The site on UPF0102 protein KC950_01760, from a Candidatus Saccharibacteria bacterium, posed a mixed chemical problem. A helix and a neighbouring strand and loop presented hydrophobic side chains bordered by charges of both signs, so a binder had to cover a greasy patch without stranding the polar groups around it.

Target sequence: MISQSGKVAEQKAAEYLQEQGYKIVATNWRIRVCEIDIVAQKDGCVYFVEVKYRKSQAWGSGLEYITKSKIKQMNFAAEVWMGQNNWNSDCSLAAIEIEDEDYKITSFLTDL

Starting 70-residue minibinder: RRIRFSDFFLDYFEDQLADRFESGDADDAIEFFFAFISELGPLLSPEFAEKLEEAFRRFYPEYLRRRLRR

The two are predicted to dock like this:
């Protein structure tokens, strides 16, 4: 069960991607062994997007490092999705960072 | 399309098993293994499926063999 703030963050991320010209293919895509927050497509490339939400922090802001473990998880989920959907074109792992009570987009990185 | 074999699949699988066994829930680890085969089996080569089973046996060899023999 995702928290209410997590649901709002994912919705804000999807809206942001649409504003940036991405087509949303799936949100909260999940099977028994893996999940992807957002699958989006633009210009023949599919993007597997992790959404990170955090409230305002006492210490300096900056993009949180995506751990090596998380990258492995994202690569695994991406390959499963591409296999199940017969996707043979370009793909990219991406992350969107959202902060504070206003759910502000603070970072969008691709090609992780 | 078929899933392309790579070392990151084995690494991910082993990390997931290690985490589940470290949490002390052997039933969760077994469920993960069978979900993995059920969800991905049609997309895997027999050789890759054998490598996944061998990796699982390193963590839970005696229980897996006994449960599969029944």
């Amino acid at each position: 069960m995702i928290s209410q703030s997590g649901k709002v963050a994912e919705q804000k991320a999807a809206e942001y991607l649409q504003e940036q010209g991405y087509k949303i293919v799936a949100t909260n895509w999940r099977i028994r062994v893996c999940e992807i927050d957002i699958v989006a497509q633009k210009d023949g490339c599919v993007y597997f997007v992790e959404v990170k939400y955090r409230k305002s922090q006492a210490w300096g802001s900056g993009l949180e490092y995506i751990t090596k473990s998380k990258i492995k998880q994202m690569n695994f989920a991406a390959e499963v999705w591409m296999g199940q959907n017969n996707w043979n074109s370009d793909c990219s792992l991406a992350a969107i960072e959202i902060e504070d009570e206003d759910y502000k987009i603070t970072s969008f990185l691709t090609d992780l | 399309r078929r899933i392309r074999f790579s070392d990151f699949f084995l690494d991910y699988f082993e990390d997931q098993l290690a985490d589940r066994f470290e949490s002390g829930d052997a039933d969760d680890a077994i469920e993960f293994f069978f979900a993995f085969i059920s969800e991905l089996g049609p997309l895997l080569s027999p050789e890759f499926a054998e490598k996944l089973e061998e990796a699982f046996r390193r963590f839970y060899p005696e229980y897996l063999r006994r449960r599969l023999r029944r």

The hydrophobic patch comprised target residues I31, V33, F76 and V80, with R32, K72 and E79 around it. All structures and changes in binding here came from computation, not experiment. Each mutant was compared with the baseline, meaning the best design up to then. Mutations always refer to the binder, and the residues they touched belong to the target.

## Mutant 1

In R1->Q + E31->D, the original loop arginine had formed a salt bridge with target E79, lain against M82, G83 and N86, and hydrogen-bonded to G83, N86 and W87. Binder E31 had only grazed R32. Predicted binding was about unchanged, so the baseline stayed. Q1 merely brushed G83 and D31 made no lasting contact, suggesting that the arginine's network mattered less than it appeared to.

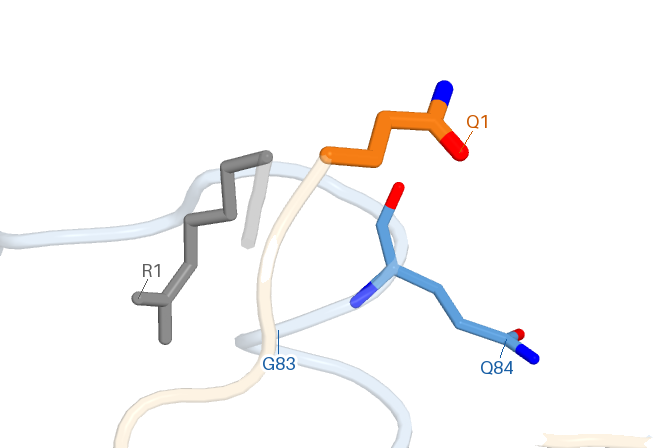
R1->Q near target G83 and Q84, with the old binder overlaid on the new pose (old side chain gray, new orange, target blue). Dashes in these pictures mark polar contacts in a single prediction; a bond that most other predictions lack is treated as absent in the text.

## Mutant 2

R1->K + F8->A + F9->L + D15->N changed that arginine and three residues of the first helix. F8 had rested on target N75 and F76, F9 on F76 and E79, and D15 had paired with K72. The mutant was predicted to bind worse and had no reliable pose. Stripping aromatic cover from F76 while removing a charge pair may explain it.

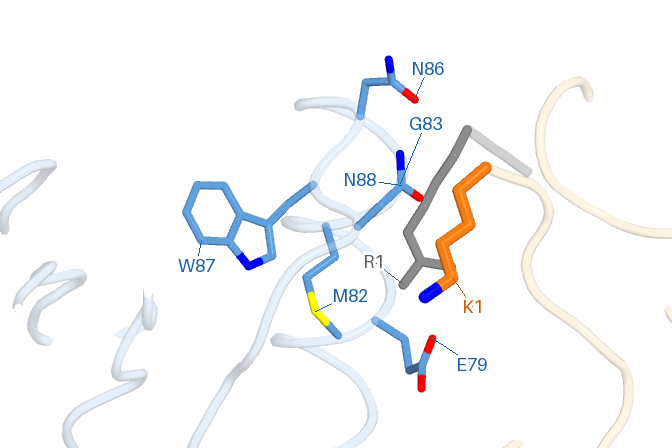
R1->K near target E79, M82, G83 and W87.

## Mutant 3

Next came R1->K + F8->Y + E31->R + F36->Y. Binder F36, on the second helix, had covered target V33 and F76, the latter together with F8. Predicted binding was worse, and the placement was uncertain. The added hydroxyls might have been costly to bury, and R31 might have repelled target R32.

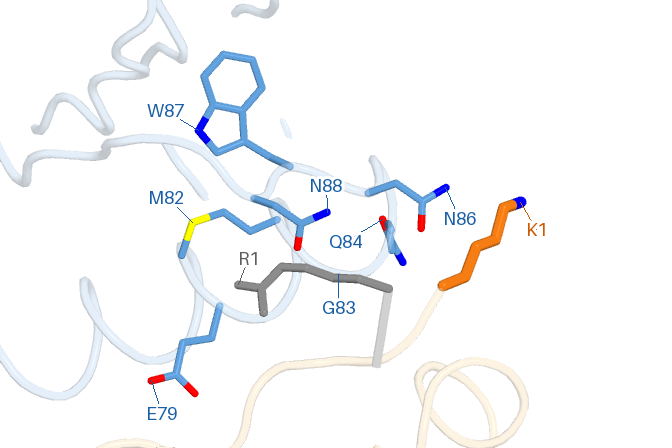
R1->K beside target E79, G83, Q84 and N86.

## Mutant 4

R1->K + F36->N altered the arginine beside target E79 and the ring over V33 and F76. This pair was predicted to bind worse, with no dependable pose. Since position 1 had tolerated glutamine, the likelier cause was a small polar amide facing hydrophobic surface at position 36.

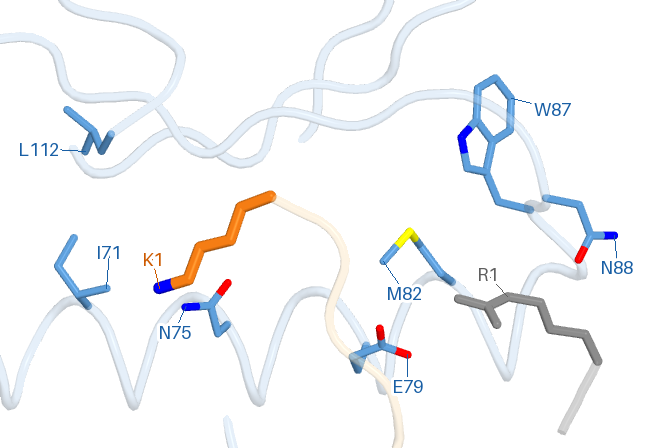
R1->K overlaid on the earlier design's pose, near target N75, E79, M82 and W87.

## Mutant 5

I3->T + Y12->R + F36->K replaced three contacting residues. Binder I3 had touched target V80, while Y12 had leaned on Q73 and F76 and hydrogen-bonded to the V33 backbone. The prediction was for worse binding, and no clear pose emerged. Positive charges probably suited neither the hydrophobic patch nor nearby K72.

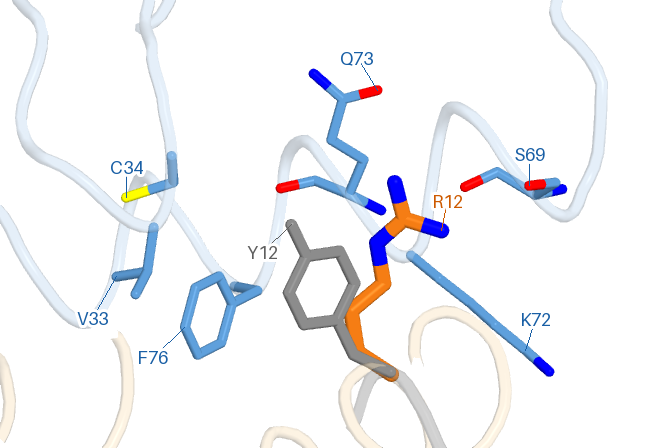
Y12->R overlaid on the earlier design's pose, near target V33, K72, Q73 and F76.

## Mutant 6

With I3->H + F9->V + E39->D, the outgoing residues had contacted target V80 (I3), F76 and E79 (F9), and I31 and R32 (E39). The mutant was predicted to bind better and became the baseline.

H3 lay on G83, and V9 preserved the contacts of the larger ring. D39 added a salt bridge to R32 and a hydrogen bond to its backbone. Binder S6 and S38 gained hydrogen bonds to E79 and R32 respectively, while R1 lost its salt bridge. The shorter acid plausibly placed its carboxylate better, though its contribution was not isolated.

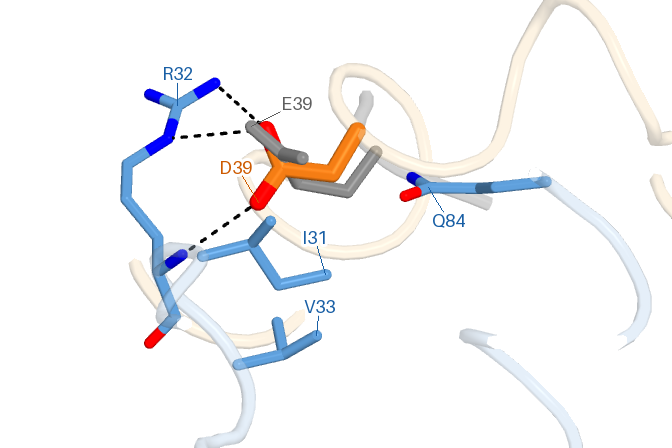
E39->D with target I31, R32, V33 and Q84.

## Mutant 7

F8->K + V9->Y changed neighbours on the target helix: F8 now spanned K72, N75 and F76, and V9 touched F76 and E79. Binding was predicted to be worse. K8 made no stable contact, and although Y9 also reached N75, binder S6 lost its bond to E79. A larger residue next door apparently could not replace the ring.

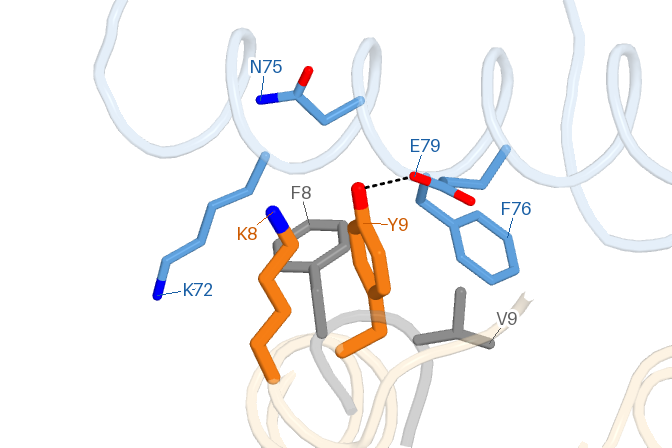
V9->Y + F8->K against target K72, N75, F76 and E79.

## Mutant 8

In Y12->F + F34->Q + S45->T, only Y12 had been at the interface, against target K72, Q73 and F76, by now without its hydrogen bond. This combination was predicted to bind better and was carried forward. F12 kept the same partners, and Q34 and T45 stayed clear of the target. Dropping an unpaired hydroxyl may have eased burial, but the contacts did not explain the gain.

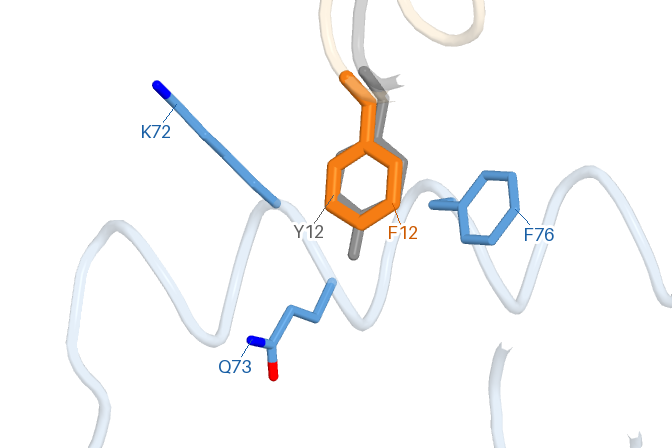
Y12->F beside target K72, Q73 and F76.

## Mutant 9

F8->L + L43->F exchanged residue types at two sites, with F8 covering target K72, N75 and F76 and L43 covering G83 and Q84. Predicted binding was far worse, without a trustworthy pose. Both replacements were hydrophobic, so shape was the likely problem.

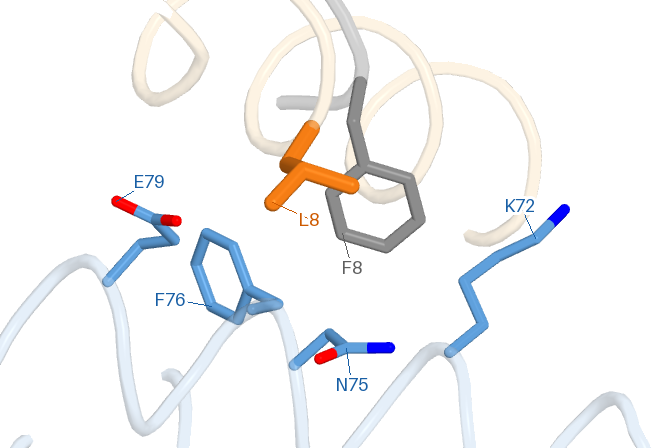
F8->L near target K72, N75, F76 and E79.

## Mutant 10

F8->W + S38->N + D39->L altered the ring on target F76 and both polar partners of R32. D39 had also been hydrogen-bonding to the V33 backbone. The mutant was predicted to bind far worse and could not be placed reliably. Leucine could supply none of the carboxylate's bonds, and tryptophan may have been too bulky.

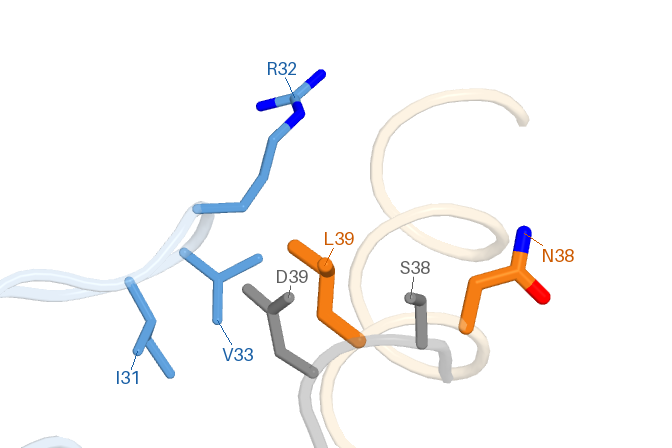
D39->L + S38->N near target I31, R32 and V33.

## Mutant 11

For R1->Q + L40->Y, binder R1 no longer held any steady contact, whereas L40 sat on target V80. Far worse binding was predicted, with an unresolved pose. Glutamine at position 1 had been tolerated earlier, which pointed to tyrosine crowding the space beside V80.

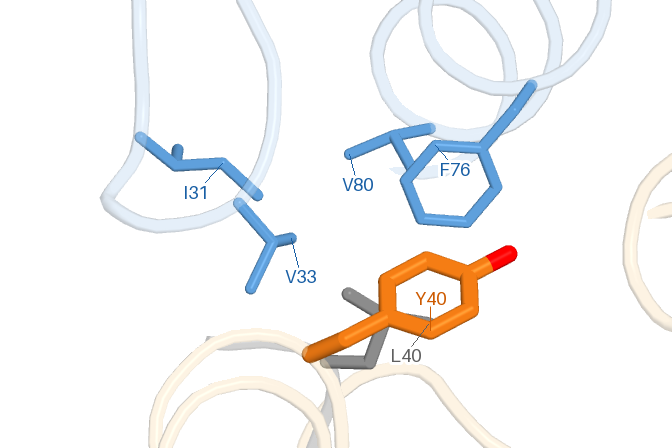
L40->Y near target I31, V33, F76 and V80.

## Mutant 12

D11->A + D19->Q + F36->L + S38->L replaced two noncontacting acids, the ring over target V33 and F76, and the serine bonded to R32. The design was predicted to bind better and took over as baseline.

L36 touched F76, and L38 lay against R32 in place of the hydrogen bond. Arginine has a hydrocarbon stem that leucine can cover, which may have helped, as might shedding negative charge. Position 36 evidently did not need a ring.

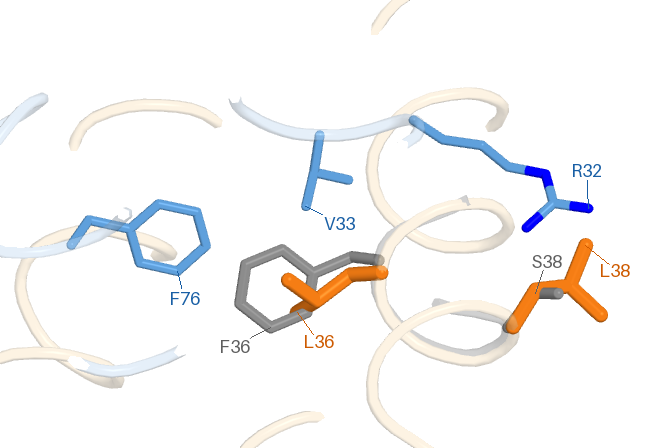
F36->L + S38->L with target R32, V33 and F76.

## Mutant 13

Before R1->L + S6->D + A35->R + D39->E, binder R1 had grazed target N86, S6 had hydrogen-bonded to E79, A35 had touched R32, and D39 had gripped I31 through V33. The result was far worse predicted binding and no credible pose. Like charges may have clashed, binder D6 with E79 and binder R35 with R32.

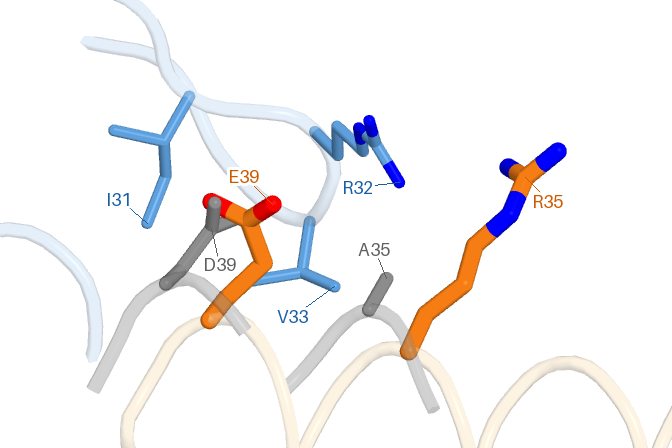
D39->E + A35->R near target I31, R32 and V33.

## Mutant 14

D28->A + L40->I changed a noncontacting acid and the leucine on target V80, both in the second helix. It was predicted to bind better, making it the new baseline. I40 stayed on V80, A28 remained off the interface, and binder D39 gained a hydrogen bond to Q84 through its backbone. Isoleucine's branching may have seated the helix more snugly, though the lost charge could also have contributed.

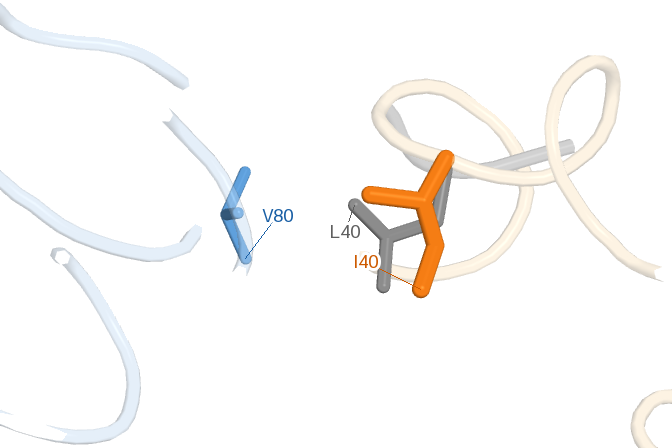
L40->I against target V80.

## Mutant 15

V9->I + F12->Y + D39->E slightly enlarged the residues on target F76 and E79 (V9), K72, Q73 and F76 (F12), and I31 through V33 plus Q84 (D39). Predicted binding became worse. I9 and Y12 retained their partners, but E39 lost R32 and V33, keeping only I31 and Q84. The extra methylene probably displaced the carboxylate.

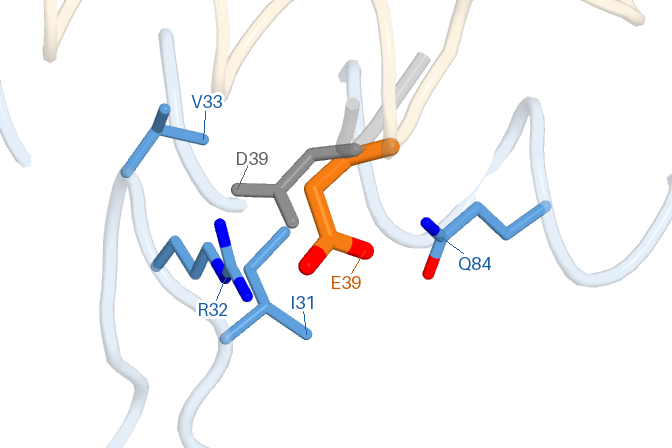
D39->E with target I31, R32, V33 and Q84.

## Mutant 16

F8->Q + F12->Q + L36->E + D39->Y replaced the main hydrophobic cover of target F76, along with the acid paired with R32. L36 had also been touching V33. The mutant was predicted to bind far worse, and its pose was indeterminate. Polar groups on the greasy patch and a missing salt bridge were both plausible causes.

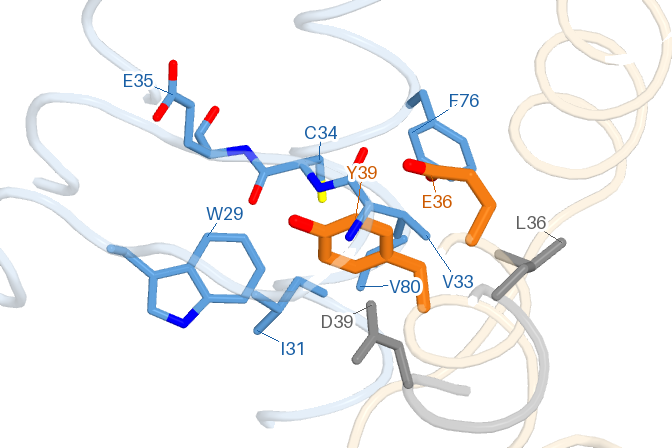
D39->Y + L36->E overlaid on the earlier design's pose, near target I31, V33, F76 and V80.

## Mutant 17

In F32->D + L38->E + I40->M, the original binder residues had rested on target V33, R32 and V80 respectively. Binding was predicted to be far worse, with no settled pose. Any attraction to R32 was presumably outweighed by lost hydrophobic packing or a destabilized binder helix.

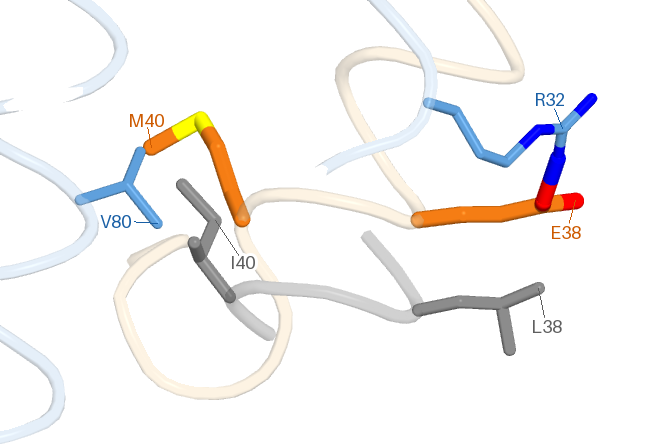
L38->E + I40->M near target R32 and V80.

## Mutant 18

D39->E + L43->M lengthened the acid at the target loop and changed the leucine over G83 and Q84. This mutant was predicted to bind far worse. M43 kept its partners and E39 still formed the R32 salt bridge, but position 39 lost V33 and Q84. The charge pair alone seemed insufficient, although methionine's flexibility may have added to the cost.

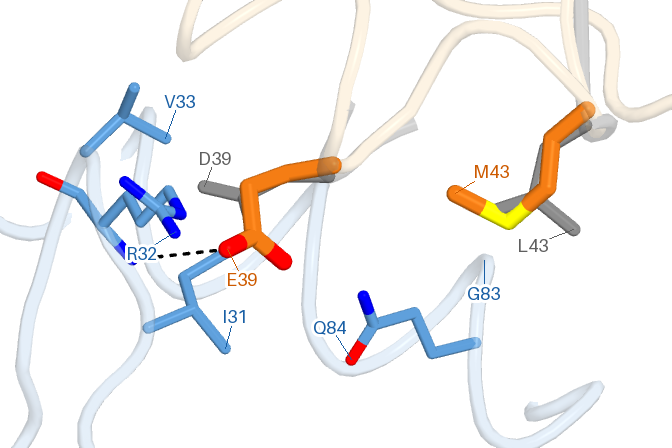
D39->E + L43->M with target R32, V33, G83 and Q84.

## Mutant 19

F8->V + L38->E + L43->R + R70->Q changed the residues on target K72, N75 and F76 (F8), R32 (L38), and G83 and Q84 (L43), plus the noncontacting terminus. Predicted binding was far worse. E38 gained a salt bridge to R32 and R43 a hydrogen bond to the Q84 backbone, but V8 reached only N75 and R43 left G83. The new polar bonds apparently did not repay the lost packing.

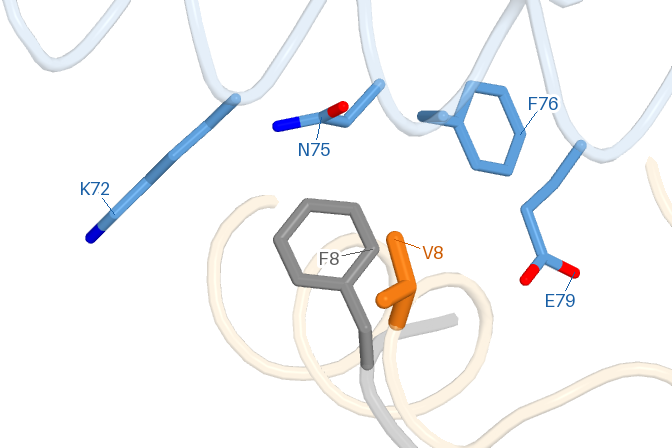
F8->V near target K72, N75, F76 and E79.

## What the target wanted

The best design was mutant 14, which also carried the mutations of mutants 6, 8 and 12. It was predicted to bind far better than the start, with a confidently modelled interface.

Final sequence: RRHRFSDFVLAFFEDQLAQRFESGDADAAIEFFQALILDIGPLLTPEFAEKLEEAFRRFYPEYLRRRLRR

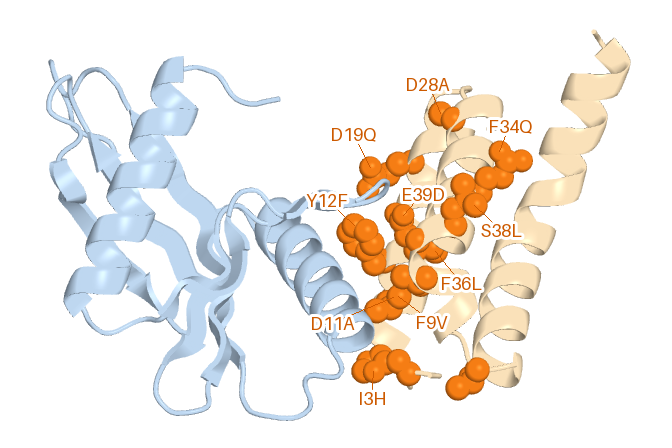
The final complex, target pale blue and binder pale orange, with side chains that differ from the start as orange spheres.

The predictions favored hydrophobic cover around target F76, supplied by binder F8, V9, F12 and L36. Every mutant that replaced F8 fared worse, although it never changed alone. Binder F32 covered V33, while I40 on V80 and L43 on G83 and Q84 pointed to branched aliphatic side chains on that flank. H3 also rested on G83.

At the polar edge, the predictions favored a short acid at binder position 39, pairing with target R32 and bonding to the loop backbone. Small A35 and nonpolar L38 lay alongside that arginine, and S6 hydrogen-bonded to E79. They argued against polar or charged residues at position 36, a bulky ring at 40, glutamate at 39, like charges facing R32 or E79, and giving up hydrophobic packing for an extra salt bridge.